# Fitting a nanobody to a helical surface of ribosomal protein bS20

A surface of alanines and larger aliphatic residues, bordered by lysine and arginine, poses a mixed chemical problem. A binder must cover the nonpolar side chains while accommodating the positive charges and exposed backbone groups around them. Here that surface belongs to the small ribosomal subunit protein bS20 from Chloroflexota, and the binder is a nanobody. Every structure is computed, and every statement about binding is inferred from those structures without measurement.

Target sequence: MPNTKKNPSALKVERRDARKAIYRGIVRSSTRTEIKKVRSLIAAGKLTEAEEALRPALSALDKAAEKGVIHKNNAARRKSRLVAALSKAKELS

Starting nanobody: QVQLVESGGALVQPGGSLRLSCAASGFISRNAWLRWYRQAPGKEREWVAGMFTAIGETSYEDSVKGRFTISRDDARNTVYLQMNSLKPEDTAVYYCNVNSGRDYWGQGTQVTVSS

Here is the predicted structure of the unmutated complex.
Amino acid sequence: MPNTKKNPSALKVERRDARKAIYRGIVRSSTRTEIKKVRSLIAAGKLTEAEEALRPALSALDKAAEKGVIHKNNAARRKSRLVAALSKAKELS
Amino acid sequence: QVQLVESGGALVQPGGSLRLSCAASGFISRNAWLRWYRQAPGKEREWVAGMFTAIGETSYEDSVKGRFTISRDDARNTVYLQMNSLKPEDTAVYYCNVNSGRDYWGQGTQVTVSS
Repeated sequence: MPNTKKNPSALKVERRDARKAIYRGIVRSSTRTEIKKVRSLIAAGKLTEAEEALRPALSALDKAAEKGVIHKNNAARRKSRLVAALSKAKELS
Repeated sequence: QVQLVESGGALVQPGGSLRLSCAASGFISRNAWLRWYRQAPGKEREWVAGMFTAIGETSYEDSVKGRFTISRDDARNTVYLQMNSLKPEDTAVYYCNVNSGRDYWGQGTQVTVSS
């Protein structure tokens, strides 16, 4: 039967990779929370509050892209869609 | 011009479920609020749930969160309210509302939750 015991270097790499995955998950989750906050406020028609929530959401997208957690093109697209949605909602108000 | 017709209101027992429909005649803009309101006897009309069509995200009044779901079928030009775990306090006339700069209202559908 093949030897499945891992050497110390392989175990160190596995632990590092696990920590990176946890970190990336936290950044993605917090970014989604900020975006959902803006979108939910728009859905409720609370546009002043949505504007206040917009800056933190845009910042979270920029930081996630800067940290390499999401691609910069993804961040740019999501920022554009969020700004456009709020702008459209304000035009109807 | 948009006309709205609600349907699906009924008498149900506590804990039951209902699905309300709001059929729209005419075009609903990509930039509109789709909303459900309700009015119980002797009370003011209150907002229940909403969606802004451009983004599709939904929002709910606190007392219905987790029990009610607003949704939309673009192909049928229809807005829905799925109501689960119904309580006597949910008894009301339910109104569909579309706002795209102008307000459009349906005539309402009666929901009664009673033993």

Numbering runs sequentially along each chain rather than following an antibody scheme. In the starting model, binder Trp33 in CDR1 and Phe52 in CDR2 share contacts with target Ala89 and Leu92, while the binder's framework Trp47 rests on target Ala44. Each candidate is made from, and compared with, the best design so far, called the baseline.

## Phe52→Glu

Binder Phe52 lies against target Ile42, Ala89 and Leu92. With glutamate in its place, the candidate is predicted to bind far worse and is set aside. No reliable binding geometry emerges, probably because a carboxylate is costly to bury among nonpolar side chains and cannot replace the ring's packing.

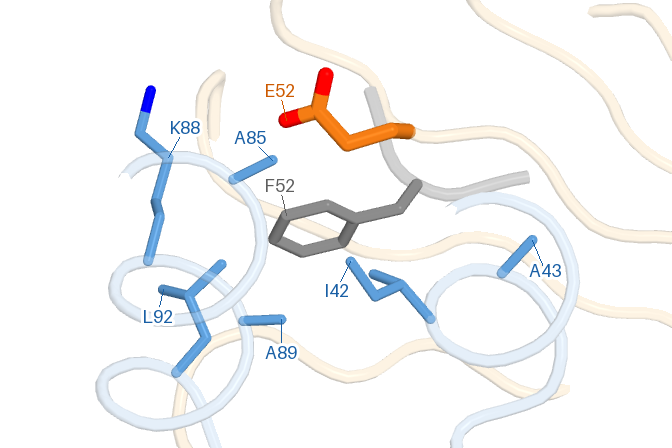
Phe52→Glu, with the old side chain in gray, the new one in orange, and target residues including Ile42, Ala89 and Leu92 in blue. Each close-up shows one of several predicted models, with close polar atoms joined by dashes; some don't hold up in repeat predictions, and the text doesn't count them.

## Gly101→Ala

Gly101, in the binder's CDR3, only grazes target Leu92. Alanine makes binding less likely, by the model, so glycine stays. The contact remains marginal, and binder Trp33 gains one with target Ala43. These contacts do not explain the decline, which may reflect a need for glycine's backbone freedom.

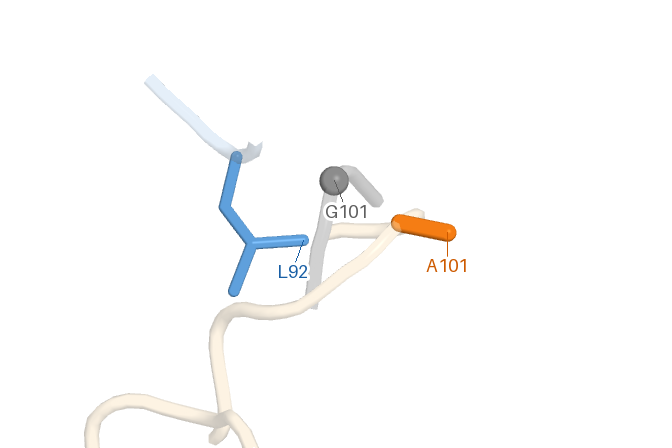
Gly101→Ala beside target Leu92.

## Phe52→Arg/Ser59→Ala

These edits replace the ring covering target Ile42, Ala89 and Leu92 and the CDR2 serine resting on target Ala43 and Ala44. The candidate is predicted to bind far worse, and neither edit is kept. Its placement is uncertain. Charge on the nonpolar patch is a plausible cause, although the serine's loss may contribute.

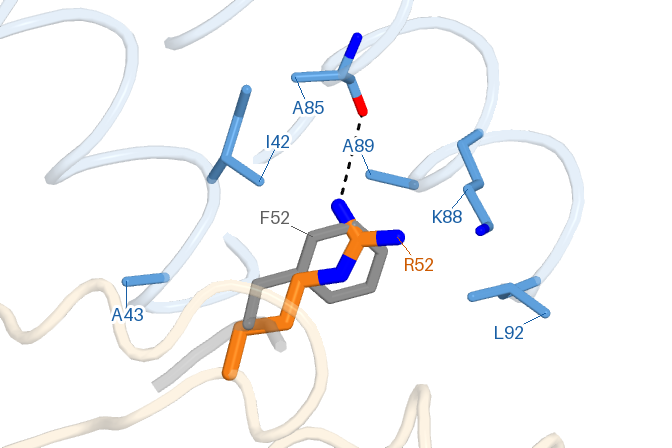
Phe52→Arg among target residues including Ile42, Ala89 and Leu92.

## Gly50→Asn/Ser59→Ile

In the binder's CDR2, Gly50 just reaches target Ala43, and Ser59 meets target Ala43 and Ala44. Enlarging both leaves a candidate far less likely to bind, by the model, and the baseline stands. No dependable complex forms, perhaps because one or both side chains crowd this close approach.

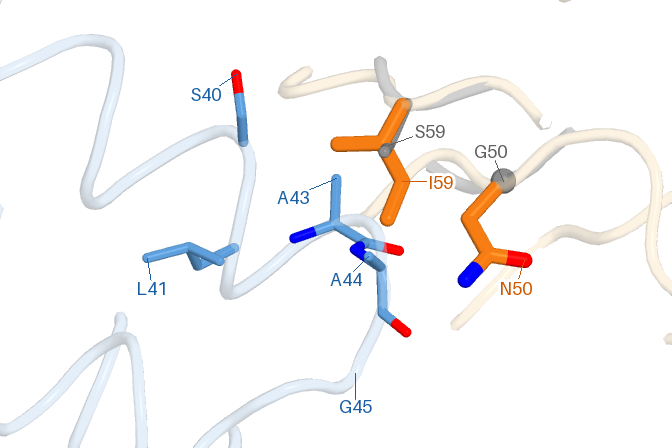
Gly50→Asn/Ser59→Ile overlaid on the earlier design's pose, near target Ser40, Ala43 and Ala44.

## Trp33→Ser/Gly101→Met

Binder Trp33 hydrogen-bonds to the backbone of target Ile42 and covers target Gly45, Leu47, Ala89 and Leu92, while binder Gly101 brushes that last leucine. Predicted binding is far worse, and the pair is dropped. The model cannot settle on an orientation. Lost nonpolar surface at position 33, added bulk at 101, or both could be responsible.

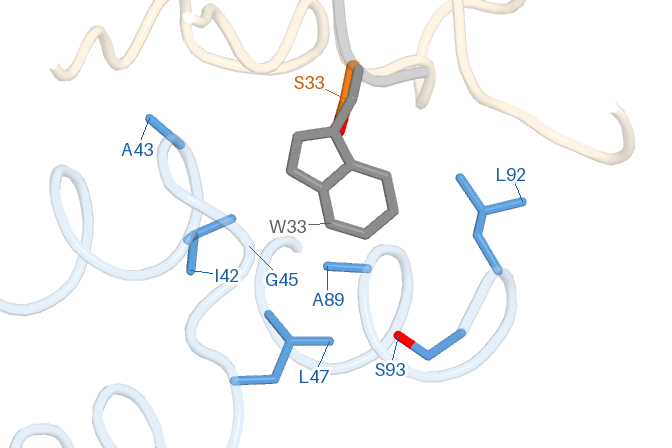
Trp33→Ser overlaid on the earlier design's pose, with target residues including Ile42, Gly45, Leu47 and Leu92.

## Asn31→Tyr/Glu57→Trp

Asn31 in the binder's CDR1 touches target Lys88. Glu57 in CDR2 lies against target Lys36 and Arg39, forming a salt bridge with the arginine. With both made aromatic, the nanobody is predicted to bind far worse, so the baseline is retained. There is no trustworthy pose to inspect, but the edits remove a complementary charge and add bulk that may not fit.

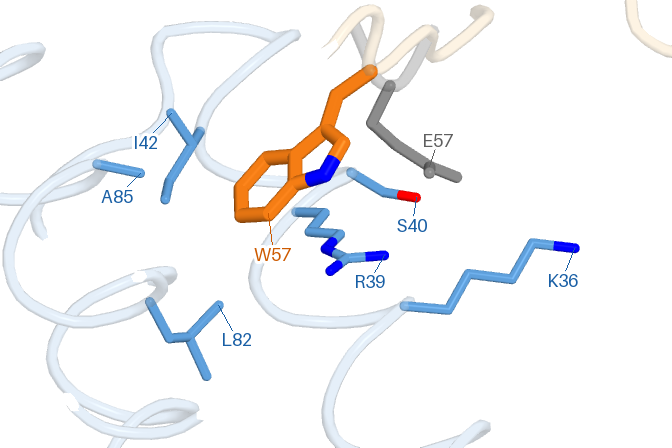
Glu57→Trp near target Lys36, Arg39 and Ser40.

## Ala32→Ser/Phe52→Asn

Binder Ala32 in CDR1 makes a glancing contact with target Leu92, which binder Phe52 covers along with target Ile42 and Ala89. By the model, this candidate is far less likely to bind, and it is discarded. It has no well-defined placement. Asparagine is neutral, so losing the nonpolar ring may be harmful even without added charge, though Ser32 could share the blame.

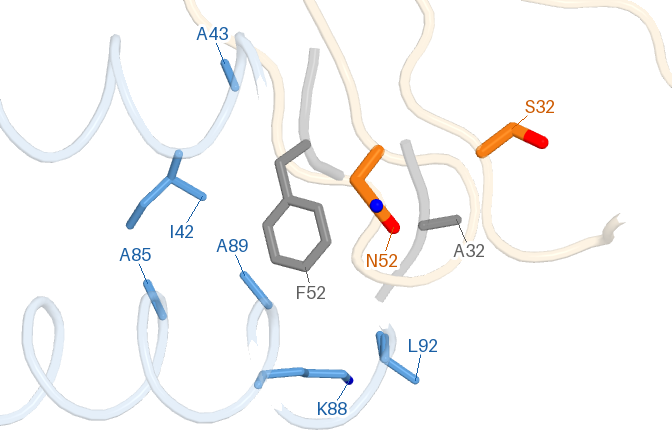
Ala32→Ser/Phe52→Asn with target residues including Ile42, Ala89 and Leu92.

## Trp33→Ile

The binder's indole spans target Gly45, Leu47, Ala89 and Leu92 and hydrogen-bonds to the backbone of target Ile42. The isoleucine candidate is predicted to bind better and becomes the baseline.

Ile33 keeps contact with target Gly45 and Leu92 but gives up the hydrogen bond. Binder Asn31 now bonds to the backbone of target Lys88 and reaches Leu92, while binder Phe52 trades target Leu92 for Ala43. Binder Ile55 loses its backbone hydrogen bond to target Arg39 and its contact with Ile42. A smaller side chain that is still nonpolar may let the neighbouring loops seat more favorably.

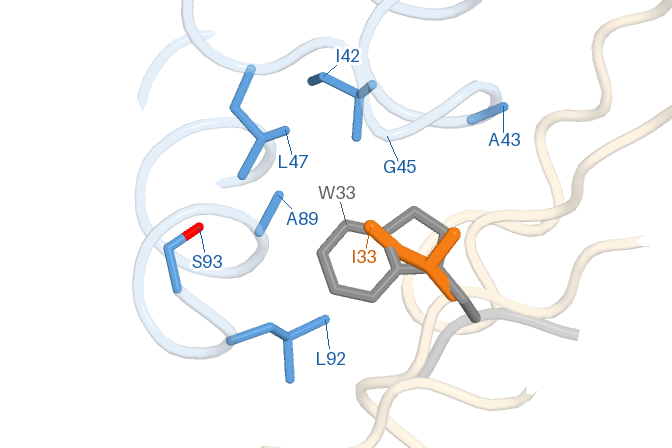
Trp33→Ile among target residues including Ile42, Gly45, Leu47 and Leu92.

## Ala54→Pro

Ala54, in the binder's CDR2, scarcely reaches target Lys88. Proline makes binding more likely, by the model, and joins Ile33 in the baseline. Its ring rests against that lysine, and binder Met51 gains a backbone-to-backbone hydrogen bond with target Ala43. Proline's restricted backbone may hold the loop in a shape suited to the site.

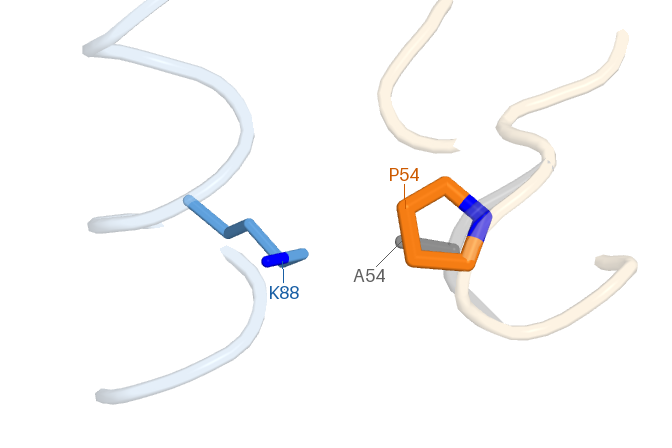
Ala54→Pro beside target Lys88.

## Pro54→Leu

Leucine replaces the binder proline lying against target Lys88. This candidate is predicted to bind worse, so proline remains. Leu54 still meets the lysine, but binder Phe52 no longer does. Nonpolar contact alone therefore seems insufficient here, consistent with a role for proline in shaping the loop.

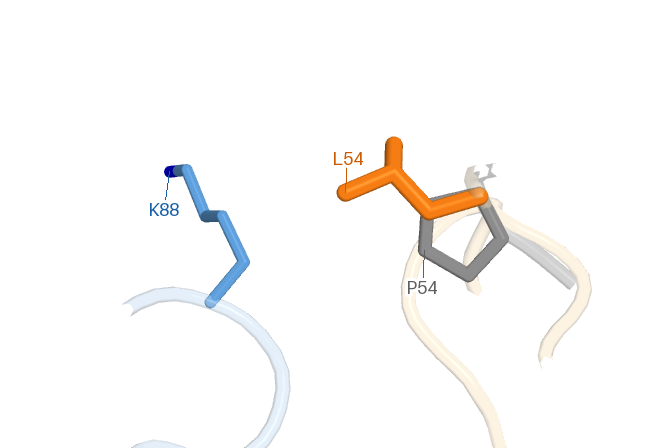
Pro54→Leu beside target Lys88.

## Phe52→Tyr/Ser59→Leu

Binder Phe52 now touches target Ile42, Ala43, Ala85, Lys88 and Ala89. Binder Ser59 contacts target Ser40 and Ala43, hydrogen-bonding to the former's backbone. Predicted binding is far worse, and the baseline holds.

The nanobody adopts a different pose, with Tyr52 on target Ala18, Ala21 and Ile22, and Leu59 on that same isoleucine. The original site may disfavor the added hydroxyl, the exchange of a small hydrogen-bonding residue for leucine, or both.

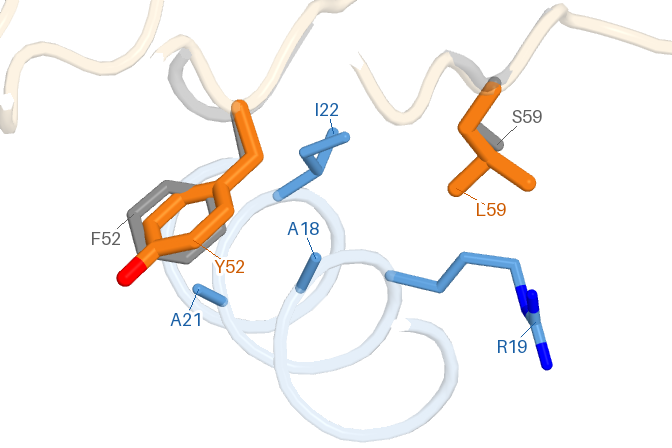
Phe52→Tyr/Ser59→Leu, with the old binder overlaid on the new pose, near target Ala18, Arg19, Ala21 and Ile22.

## Asn31→Asp/Asn99→Leu

Binder Asn31 contacts target Lys88 and Leu92 and hydrogen-bonds to the lysine's backbone, while Asn99 in CDR3 skims the leucine. Together the edits give a nanobody predicted to bind better, and both enter the baseline.

Asp31 retains both packing contacts and exchanges the hydrogen bond for a salt bridge with target Lys88. Leu99 only grazes target Leu92 and Ser93. Binder Arg35 gains a hydrogen bond to the backbone of target Ala44, and target Leu92 gains packing from binder Phe52 and a backbone-to-backbone bond with binder Gly101. Binder Ile33, Ile55 and Ser59 lose contact with target Leu92, Ala85 and Ala43, respectively. Charge pairing is a plausible explanation, but this candidate does not separate the edits.

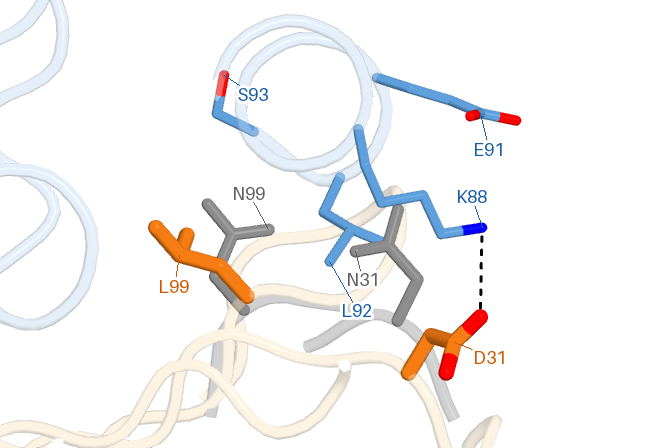
Asn31→Asp/Asn99→Leu with target Lys88, Glu91, Leu92 and Ser93.

## Leu99→Ser

Binder Leu99 sits at the fringe of target Leu92 and Ser93. Serine leaves predicted binding about the same, and the baseline keeps leucine. Ser99 is equally peripheral. Binder Arg35 loses its bond to target Ala44, while binder Ser59 regains target Ala43 and binder Ser100 forms a backbone-to-backbone bond with target Leu92. Leucine thus appears dispensable, which points indirectly to Asp31 in the preceding gain.

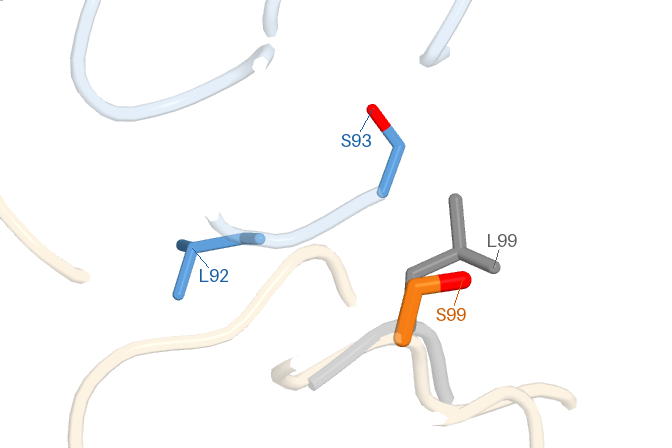
Leu99→Ser beside target Leu92 and Ser93.

## Ser100→Thr/Arg102→Gly

Both of these binder CDR3 residues make only faint contact with target Leu92. The candidate is about as likely to bind as the baseline, by the model, and is not adopted. The new residues remain marginal, and binder Pro54 loses contact with target Lys88. Neither original side chain seems essential.

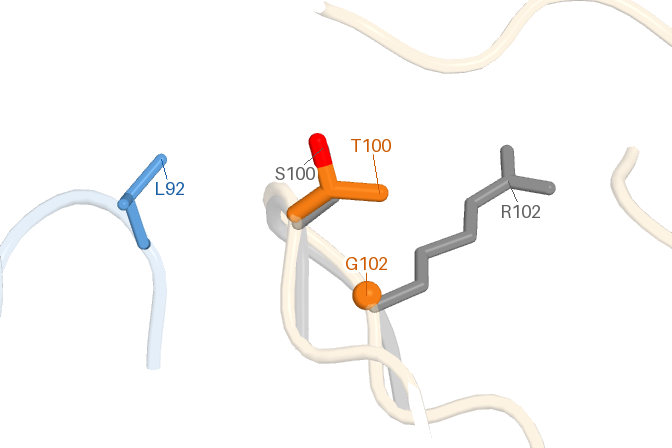
Ser100→Thr/Arg102→Gly beside target Leu92.

## Thr58→Ile

Thr58, in the binder's CDR2, lightly brushes target Lys36 and Ala43. Predicted binding is essentially unchanged, and threonine stays. Isoleucine makes the same slight contacts, suggesting that this side chain is too little engaged for its polarity to matter.

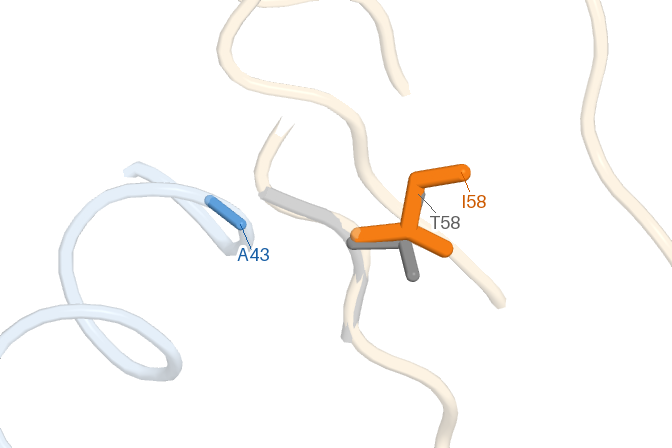
Thr58→Ile beside target Ala43.

## Asp31→Trp/Ser100→Ile

Binder Asp31 forms a salt bridge with target Lys88 and rests on target Leu92, which binder Ser100 just reaches. The model makes this candidate far less likely to bind, and both edits are rejected. Trp31 keeps only packing against the lysine, and Ile100 stays peripheral. Binder Ile33 regains target Leu92, while binder Pro54 loses target Lys88. The missing charge pair is a likely cause, though bulk at either position may contribute.

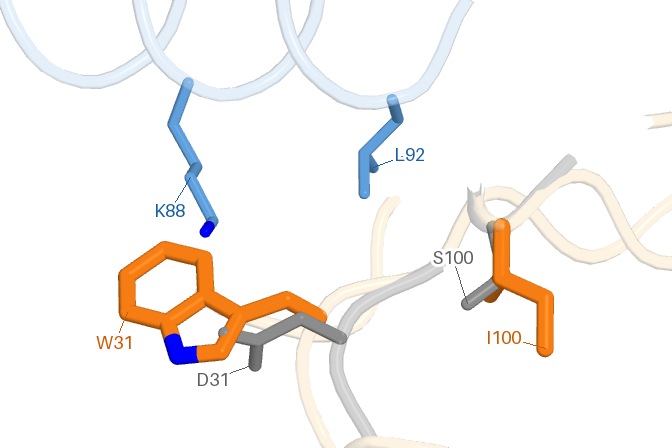
Asp31→Trp/Ser100→Ile with target Lys88 and Leu92.

## Pro54→Gln

A flexible polar side chain replaces the binder ring that rests on target Lys88. The nanobody is predicted to bind far worse, and proline is retained. Gln54 still contacts the lysine, while binder Asp31 loses target Leu92. That modest change hardly explains so large a decline, but a loss of loop restraint would fit proline's advantage over alanine, leucine and glutamine alike.

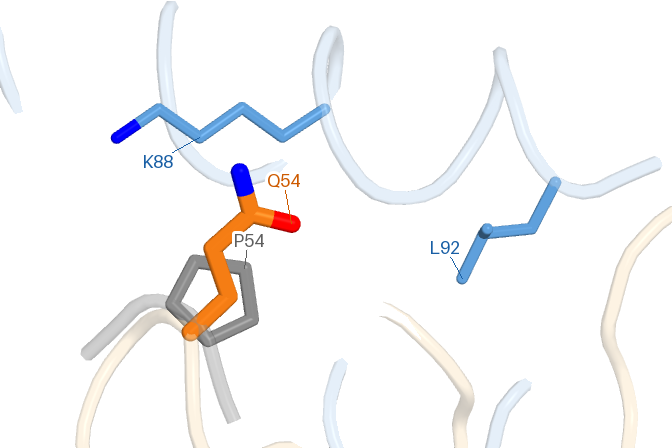
Pro54→Gln with target Lys88 and Leu92.

## The design carrying Asn31→Asp/Trp33→Ile/Ala54→Pro/Asn99→Leu

The best design overall carries these four edits. It is predicted to bind far better than the starting nanobody, and its interface is modelled with confidence.

Final nanobody: QVQLVESGGALVQPGGSLRLSCAASGFISRDAILRWYRQAPGKEREWVAGMFTPIGETSYEDSVKGRFTISRDDARNTVYLQMNSLKPEDTAVYYCNVLSGRDYWGQGTQVTVSS

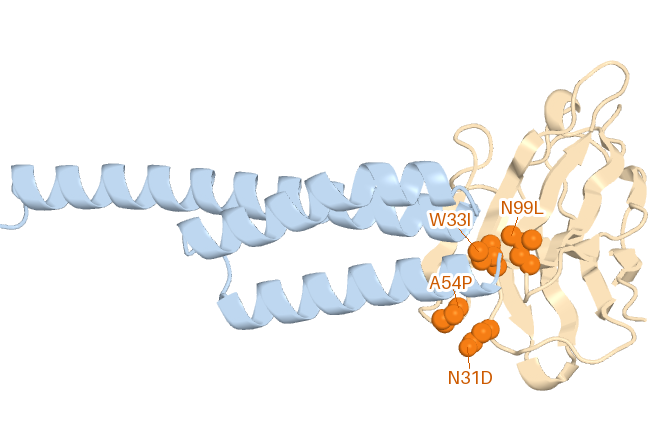
The final complex, with the target in pale blue, the binder in pale orange, and side chains that differ from the start as orange spheres.

The predictions favor a nonpolar centre built on binder Phe52, which covers target Ile42, Ala43, Ala85, Lys88, Ala89 and Leu92. Beside it, they prefer isoleucine to tryptophan at binder position 33, against target Gly45 and Ala89, and proline at 54, against target Lys88. Acidic residues meet the basic margins, with binder Asp31 pairing with target Lys88, and binder Glu57 now pairing with target Lys36 while lying against Arg39.

The target's backbone also offers anchors: its Ser40, Ala43, Ala44 and Leu92 hydrogen-bond to binder Ser59, Met51, Arg35 and Gly101, respectively. Binder Trp47 and Ile55 add packing on target Ala44 and Arg39, although neither is varied here.

On the binder, the predictions argue against charged or more polar replacements for Phe52, against giving up Pro54, and against adding a side chain at 101. They also disfavor larger residues at 31, 50, 57 and 59, though that evidence comes only from paired edits. The peripheral positions 58, 99, 100 and 102 each tolerate at least one substitution, and appear to offer the most freedom.